# Substitutions in a minibinder for a Streptomyces GPP34 family phosphoprotein

The target is a GPP34 family phosphoprotein from an unclassified Streptomyces.

Target sequence: MELTLAEELLLLSRNEQSGRLAAGEAVSFGVAGAVLMELALDGRIGVRDNRLVALDGGSGALAVRQAGPAAEELWKRIREQRRPRRAARWVGSARNDKAYQKVRTGLRDRGIVHAERHRVLGLFPATRWTEADPVPGVEIRDRVARAVSGGDADERTVALVLLVDASELSTRVFPRIDRRTRKDRLRKFAAGPWASEPVGEAVRAVTKGVTGALSSARAAQAANN

Starting binder: GMEPIDYDDPDQMKPFKAFIDGLIREYEAAIATTSDPALLEAYRRLLAEARRSMRDLDADQRQ

Folding the sequences together gives this model.
Amino acid sequence: MELTLAEELLLLSRNEQSGRLAAGEAVSFGVAGAVLMELALDGRIGVRDNRLVALDGGSGALAVRQAGPAAEELWKRIREQRRPRRAARWVGSARNDKAYQKVRTGLRDRGIVHAERHRVLGLFPATRWTEADPVPGVEIRDRVARAVSGGDADERTVALVLLVDASELSTRVFPRIDRRTRKDRLRKFAAGPWASEPVGEAVRAVTKGVTGALSSARAAQAANN
Amino acid sequence: GMEPIDYDDPDQMKPFKAFIDGLIREYEAAIATTSDPALLEAYRRLLAEARRSMRDLDADQRQ
């Protein structure tokens, strides 16, 4: 069973040395965006007037990759929305509806990650999440590193690299690739298949939606402090 | 209820780290002002535990 974009991004966010999952705020928005990005690549959402709309004729149920429960839930909400919303609103909504935790649960059910109970200060029950199977994370990192270093990349790998950047994970995922090389490759990806195709418009909208939702959340937190 | 703290949830970890940091400051102040040997020993133990917990939390977030 192949992994969804959200599952792949989540695994890329792990601490490389310990295998622990310790997602920051940017990763939680990025994984929510990856759920939406899966729908974009499957042709199940499009863009109209800078807002996302559900498309019924997409490749959903017959897609090469299964979208996953989080993606199906999100698609239904978009379909049922009376007024279309911008991508940033959907990314923020999915993040607040615990998309990261839902995706993590899927990885647990597959045996790829597991939860460990422990106590902090002897009093506070706590849960740590750690890779149980390290192979998928290694393979995914190798695939995206090759793409950023100049190798061939399919649209799915390009979308994942865009999400890594939007999630503020580039230094962690590409520690041996200099910033100029990464920026040049990202510019090439952004200018590639996106220029004239509806799927490219949706991918671009979702990518901007992640950065927009993260910026809005940070602004709200600063105002509350 | 009392649900386990999810180390992999930034919305929970940010206030939890702030809470532990507050305990560290409280224990440091208590140590500076307490003369009872038994209380001093208790505060030193609590401070060491709190500092260990913070180091463990910070270590998971580095690569």
């Amino acid at each position: 069973m192949e992994l969804t974009l959200a599952e792949e991004l989540l695994l890329l966010s792990r601490n490389e040395q310990s295998g622990r999952l310790a997602a920051g705020e940017a990763v939680s928005f990025g994984v929510a965006g990856a759920v939406l990005m899966e729908l974009a690549l499957d042709g199940r959402i499009g863009v109209r007037d800078n807002r996302l709309v559900a498309l019924d004729g997409g490749s959903g149920a017959l897609a090469v990759r299964q979208a996953g429960p989080a993606a199906e839930e999100l698609w239904k909400r978009i379909r049922e929305q009376r007024r279309p919303r911008r991508a940033a609103r959907w990314v923020g909504s999915a993040r607040n509806d615990k998309a990261y935790q839902k995706v993590r649960t899927g990885l647990r059910d597959r045996g790829i990650v597991h939860a460990e109970r422990h106590r902090v200060l002897g009093l506070f029950p706590a849960t740590r999440w750690t890779e149980a199977d390290p192979v998928p994370g290694v393979e995914i990192r190798d695939r995206v590193a090759r793409a950023v270093s100049g190798g061939d990349a399919d649209e799915r790998t390009v979308a994942l690299v865009l999400l890594v950047d939007a999630s503020e994970l580039s230094t962690r995922v590409f520690p041996r690739i200099d910033r100029r090389t990464r920026k040049d490759r990202l510019r090439k990806f952004a200018a590639g298949p996106w220029a004239s195709e509806p799927v490219g418009e949706a991918v671009r909208a979702v990518t901007k939606g992640v950065t927009g939702a993260l910026s809005s959340a940070r602004a709200a937190q600063a105002a509350n402090n | 209820g009392m649900e386990p703290i999810d180390y992999d949830d930034p919305d929970q970890m940010k206030p939890f780290k702030a809470f532990i940091d507050g305990l560290i400051r409280e224990y440091e102040a208590a140590i500076a002002t307490t003369s009872d040997p038994a209380l001093l020993e208790a505060y030193r133990r609590l401070l060491a535990e709190a500092r260990r917990s913070m180091r463990d939390l910070d270590a998971d977030q580095r690569q």

All structures and binding effects here come from computer models of the interface, and none is measured.

## Isoleucine in place of Tyr7, glutamine in place of Asp11

The binder's Tyr7 sits in a loop and Asp11 in its first helix. Their contacts are unknown, because the model cannot reliably place the starting design on the target. This variant is less likely to bind, by the model. It has no reliable placement either, so the starting design remains the parent, the design on which new substitutions are made.

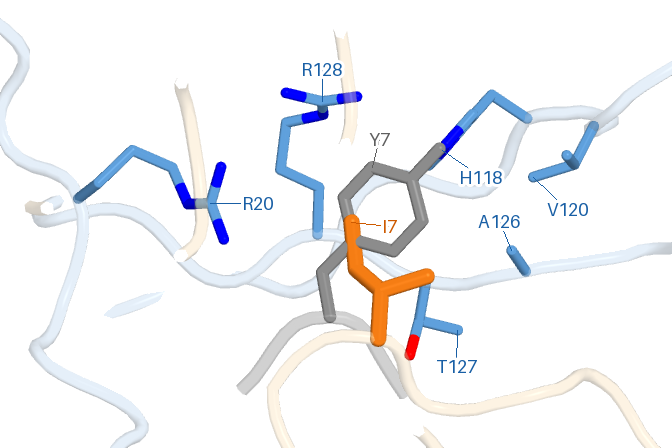
Isoleucine in place of Tyr7 near target His118, Thr127 and Arg128, with the old side chain gray, the new one orange and target residues blue. Throughout, dashed lines are the polar contacts of just the one model drawn; a bond that most other predictions lack is treated as absent in the text.

## Phenylalanine in place of Ile20, lysine in place of Gln61

This pair adds an aromatic ring to the binder's first helix and a positive charge to its second, at positions with no known partners. Predicted affinity falls. The pose stays uncertain, offering no explanation.

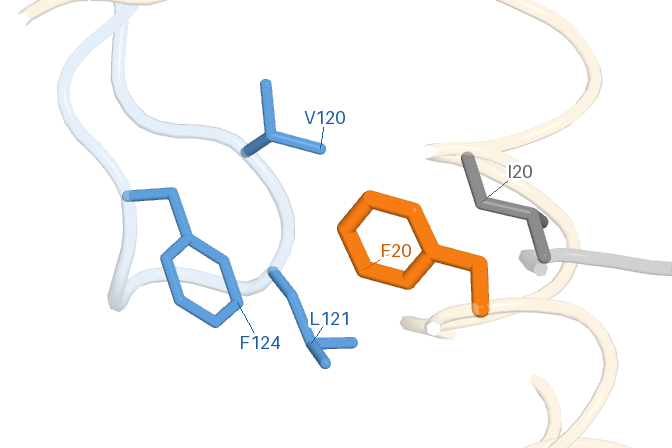
Phenylalanine in place of Ile20, with target Val120, Leu121 and Phe124.

## Methionine in place of Asp6, threonine in place of Asp60

The binder gives up two negative charges, one in the loop and one in the second helix. By the model, binding becomes less likely. Neither residue has dependable contacts before or after.

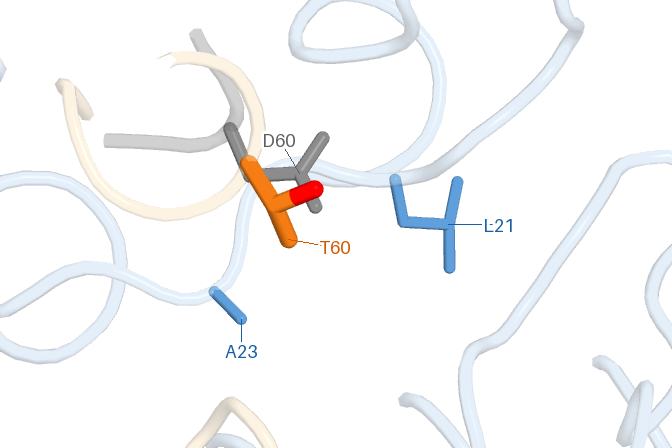
Threonine in place of Asp60 near target Leu21 and Ala23, with the old binder overlaid on the new pose.

## Phenylalanine in place of Tyr7, aspartate in place of Pro10

Binder position 7 keeps its ring but loses its hydroxyl, while the first helix trades a rigid proline for an acid. Predicted affinity falls, again without a trustworthy pose to interpret.

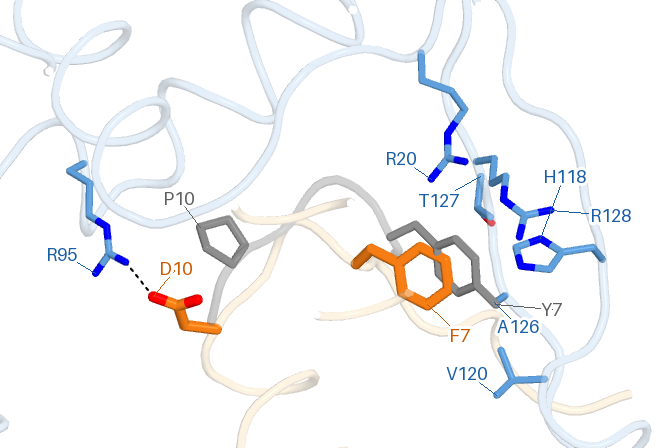
Phenylalanine in place of Tyr7 and aspartate in place of Pro10, with target residues including Arg20, Arg95, His118 and Arg128.

## Phenylalanine in place of Asp9

A hydrophobic ring replaces an acid in the binder's loop. The model finds this variant less likely to bind. The substitution stands alone, so it accounts for the decline, but no reliable contacts show why.

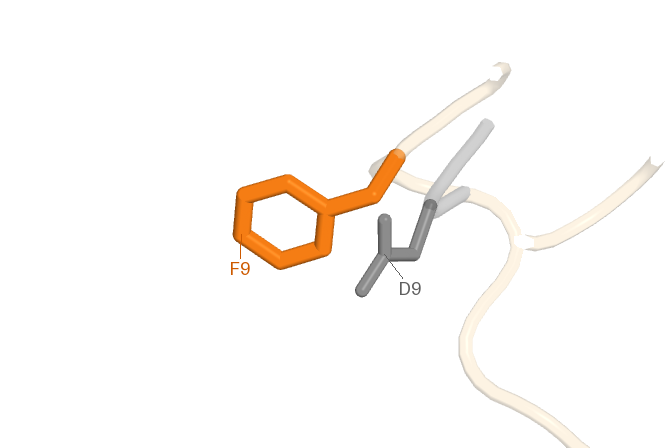
Phenylalanine in place of Asp9, with the old binder overlaid on the new pose and no target residue close enough to draw.

## Tyrosine in place of Ile5, glutamine in place of Asp11

A larger side chain in the binder's loop accompanies a second try at neutralizing Asp11. Predicted affinity falls, and how the binder sits remains unresolved.

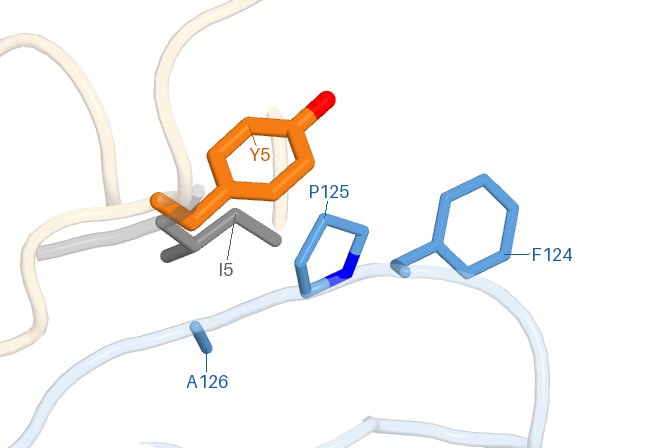
Tyrosine in place of Ile5, with target Phe124, Pro125 and Ala126.

## Leucine in place of Ile5, tyrosine in place of Phe16

Both changes are conservative, moving a branch in the binder's loop and adding a hydroxyl in its first helix. Binding is less likely, by the model. With no credible pose, the cause is unclear.

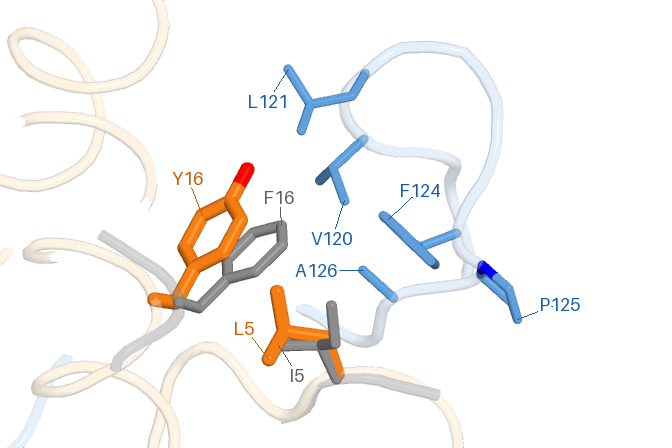
Leucine in place of Ile5 and tyrosine in place of Phe16, with target Val120, Leu121, Phe124, Pro125 and Ala126.

## Glutamate in place of Tyr7

The binder's loop exchanges an aromatic residue, whose partners are still unknown, for a flexible acid. Predicted affinity rises, and this variant becomes the parent.

The model now settles on a pose. Glu7 lies against the target's His118, Ala126, Thr127 and Arg128, hydrogen bonds to His118 and forms a salt bridge with Arg128. Its backbone also hydrogen bonds to that of Thr127. A carboxylate probably suits this polar, positively charged stretch of strand better than the tyrosine, isoleucine or phenylalanine seen earlier.

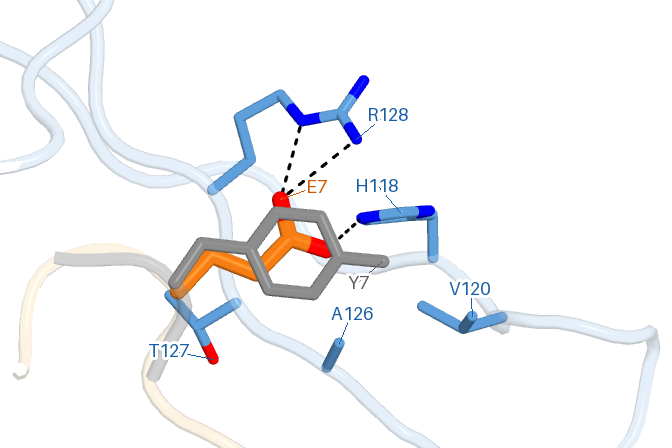
Glutamate in place of Tyr7, with target His118, Val120, Ala126, Thr127 and Arg128.

## Arginine in place of Lys14, tyrosine in place of Phe16

In the binder's first helix, Lys14 only grazes the target's Gln221, while Phe16 rests on its Val120 and Phe124. The variant is less likely to bind, by the model, and is dropped. The pose becomes uncertain again. A hydroxyl may be unwelcome against those nonpolar residues, though the arginine could also be responsible.

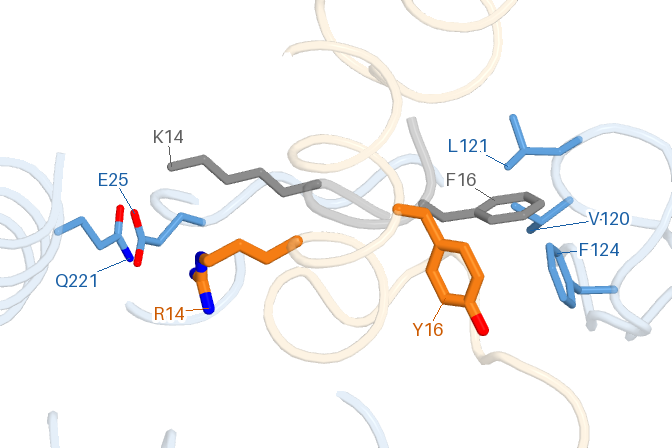
Arginine in place of Lys14 and tyrosine in place of Phe16, with target Glu25, Val120, Leu121, Phe124 and Gln221.

## Glycine in place of Asp8, tryptophan in place of Leu57

The binder's Asp8 is a well-connected loop residue. It touches the target's Leu21 and Trp129, forms a salt bridge with Arg104, and hydrogen bonds to Tyr100 and the backbone of Ala22 and Ala23. Leu57, in the binder's second helix, leans on target Val120. Predicted affinity rises sharply, and both substitutions are carried forward.

Gly8 only brushes the target, while Trp57 keeps the Val120 contact. The binder's tail gains hydrogen bonds, from Ala59 to target Arg172 and from Asp60 to target Ala23, although binder Glu7 and Asp56 lose their salt bridges with Arg128. Glycine may relieve crowding and tryptophan may cover more nonpolar surface, but their shares cannot be separated.

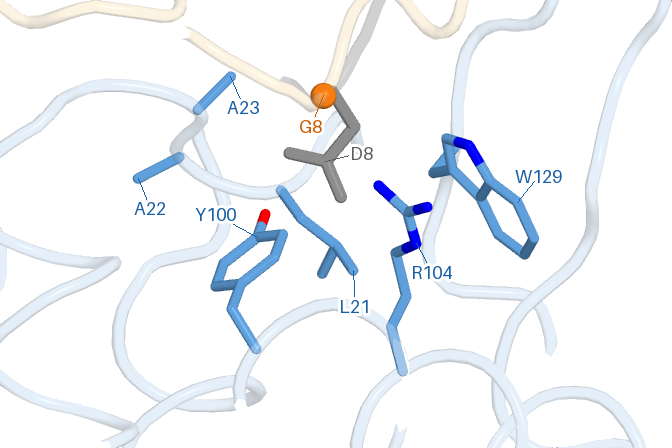
Glycine in place of Asp8, with target Leu21, Ala22, Ala23, Tyr100, Arg104 and Trp129.

## Arginine in place of Glu7

This reverses the charge of the binder residue that hydrogen bonds to target His118 and lies along Ala126, Thr127 and Arg128. By the model, the variant is far less likely to bind. Arg7 keeps those contacts but brings a positive charge close to the target's Arg20 and Arg128, making repulsion the likely cause. Binder Asp6 also loses its hydrogen bond to target Trp129.

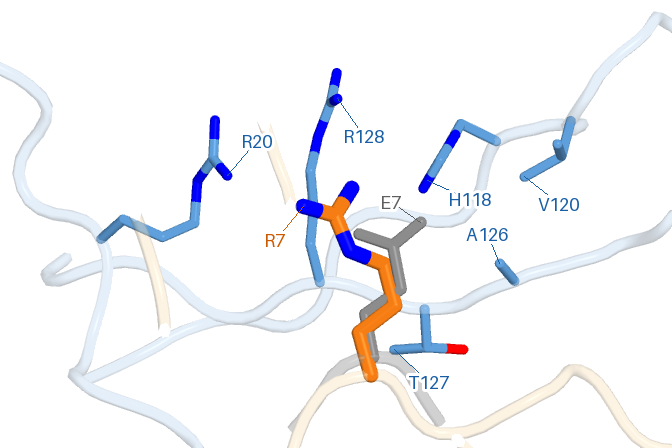
Arginine in place of Glu7, with target residues including Arg20, His118, Thr127 and Arg128.

## Glycine in place of Asp6, glutamine in place of Glu49

The binder's Asp6 makes a salt bridge with target Arg104 and a hydrogen bond to Trp129. Glu49, in the second helix, touches target Leu121 and hydrogen bonds to its backbone. Predicted affinity falls steeply. The binder adopts a different pose, with Gly6 just reaching target Arg185 and Gln49 against Arg146. One or both acids probably help hold the parent's orientation.

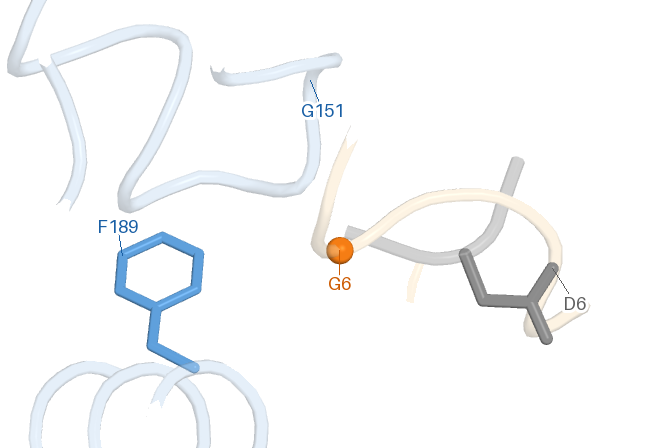
Glycine in place of Asp6 near target Gly151 and Phe189, with the old binder overlaid on the new pose.

## Tyrosine in place of Phe16, glutamine in place of Ala50

Binder Phe16 sits against the target's Val120 and Phe124, and Ala50, in the second helix, skims its Leu121. The model makes binding much less likely and no longer finds a dependable pose. Both substitutions add polar bulk beside a hydrophobic patch, so either could spoil the fit.

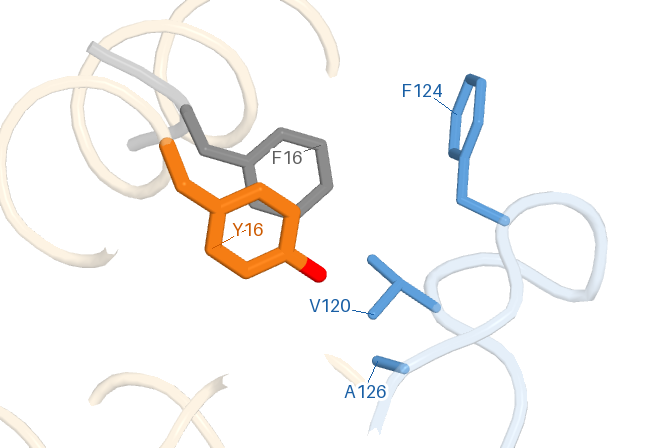
Tyrosine in place of Phe16, with target Val120, Phe124 and Ala126.

## Leucine in place of Glu7, valine in place of Ile20

The binder's Glu7 hydrogen bonds to target His118 and Thr127, while Ile20 lightly touches Val120, Leu121 and Phe124. Predicted affinity falls. Leu7 keeps the packing and the backbone bond to Thr127 but loses the bond to His118, and the shorter Val20 makes no consistent contact. Either loss may matter, and new hydrogen bonds elsewhere do not appear to compensate.

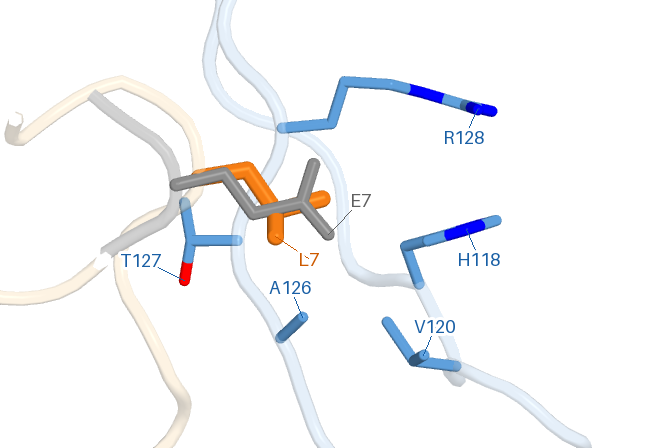
Leucine in place of Glu7, with target His118, Val120, Ala126, Thr127 and Arg128.

## Tyrosine in place of Trp57

A smaller aromatic side chain replaces the binder tryptophan that rests on target Val120. This variant is far less likely to bind, by the model. Tyr57 makes only glancing contact with the target's Val120 and Arg20, and the decline comes even though binder Glu7 regains its salt bridge with Arg128. Tryptophan's broad double ring seems to provide packing that tyrosine cannot match.

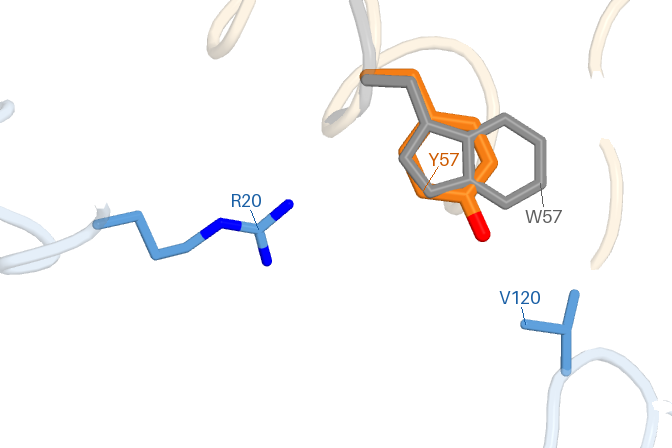
Tyrosine in place of Trp57, with target Arg20 and Val120.

## Isoleucine in place of Gly8, tryptophan in place of Asp60

Binder Gly8 sits close to target residues including Ala23, Tyr100 and Arg104. Asp60 forms a salt bridge with the target's Arg20 and a backbone hydrogen bond with Ala23. Predicted affinity falls heavily, and the pose becomes unreliable. A branched side chain may crowd position 8, and tryptophan cannot supply the salt bridge, but neither change is tested alone.

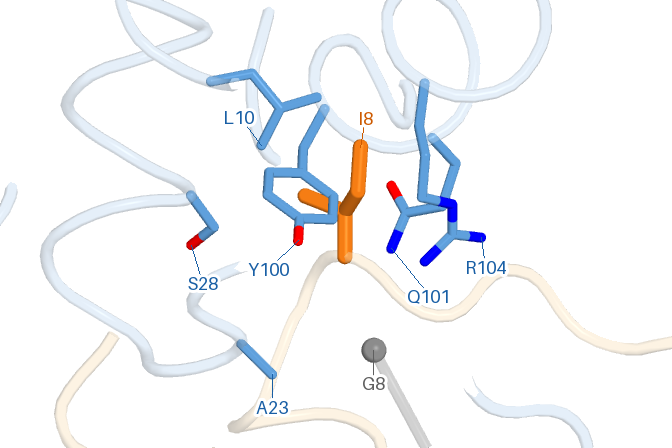
Isoleucine in place of Gly8 near target Ala23, Tyr100, Gln101 and Arg104, with the variant overlaid on the parent's pose.

## Phenylalanine in place of Pro10 and of Tyr27

Both positions belong to the binder's first helix, where Pro10 lies against target Gly24 and Glu25 and Tyr27 scarcely reaches Leu121. The variant is more likely to bind, by the model, and takes over as the parent.

Phe10 keeps the proline's partners, and Phe27 now packs against Leu121. Elsewhere, binder Pro4 meets target Arg117, Glu7 gains a salt bridge with Arg20, and Asp9 hydrogen bonds to Gln101. Better nonpolar packing may be seating the binder more snugly, though the gain belongs to the pair.

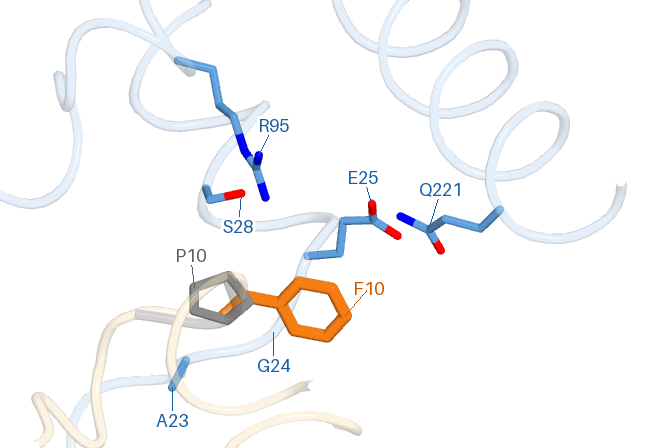
Phenylalanine in place of Pro10, with target residues including Ala23, Gly24, Glu25 and Arg95.

## Glutamine in place of Glu7, tyrosine in place of Phe16

Binder Glu7 now pairs with target Arg20 as well as His118, and Phe16 still covers Val120 and Phe124. Predicted affinity falls a long way. Gln7 keeps the hydrogen bonds but loses the salt bridge, while Tyr16 keeps Phe124 but loses Val120. Both losses plausibly contribute. Every variant with Tyr16 fares worse in the model, though each also carries another substitution.

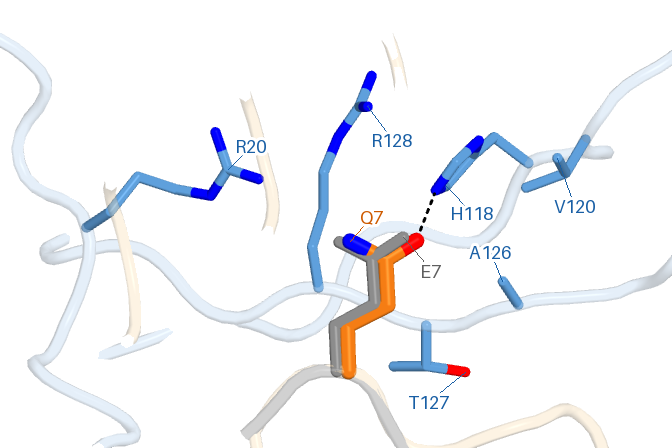
Glutamine in place of Glu7, with target residues including Arg20, His118, Thr127 and Arg128.

## What this target wants from a binder

The best design carries Glu7, Gly8, Phe10, Phe27 and Trp57. By the model, it is far more likely to bind than the starting design, and its interface is predicted with confidence.

Final binder: GMEPIDEGDFDQMKPFKAFIDGLIREFEAAIATTSDPALLEAYRRLLAEARRSMRDWDADQRQ

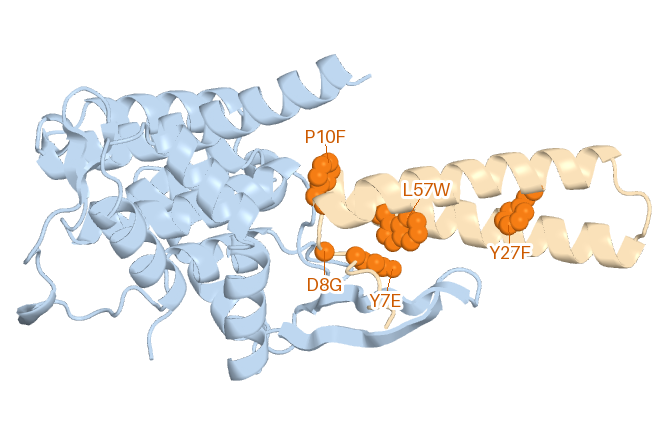
The final complex, with the target pale blue, the binder pale orange and the side chains that differ from the start as orange spheres.

The predictions favor a binder loop that runs along the target's strand, with Ile5 and Glu7 making backbone hydrogen bonds, and that presents acids to nearby basic residues. Glutamate at position 7, beside target Arg20, His118 and Arg128, has the clearest support. Binder Asp6, Asp9 and Asp11 pair with target Arg104, Lys98 and Arg95 respectively, and Asp60 in the tail also meets Arg20.

They also favor large nonpolar side chains around the target's Val120, Leu121 and Phe124. Binder Phe16, Phe19, Leu23, Phe27 and Trp57 cover this patch, while Glu49 hydrogen bonds to the Leu121 backbone. Gly8 and Phe10 belong to the favored combination, though neither is tested alone.

The clearest things to avoid, according to the model, are a positive charge at binder position 7 and tyrosine in place of Trp57. Paired substitutions also caution against tyrosine at 16, a bulky residue at 8, and removing the acids at 6, 49 or 60.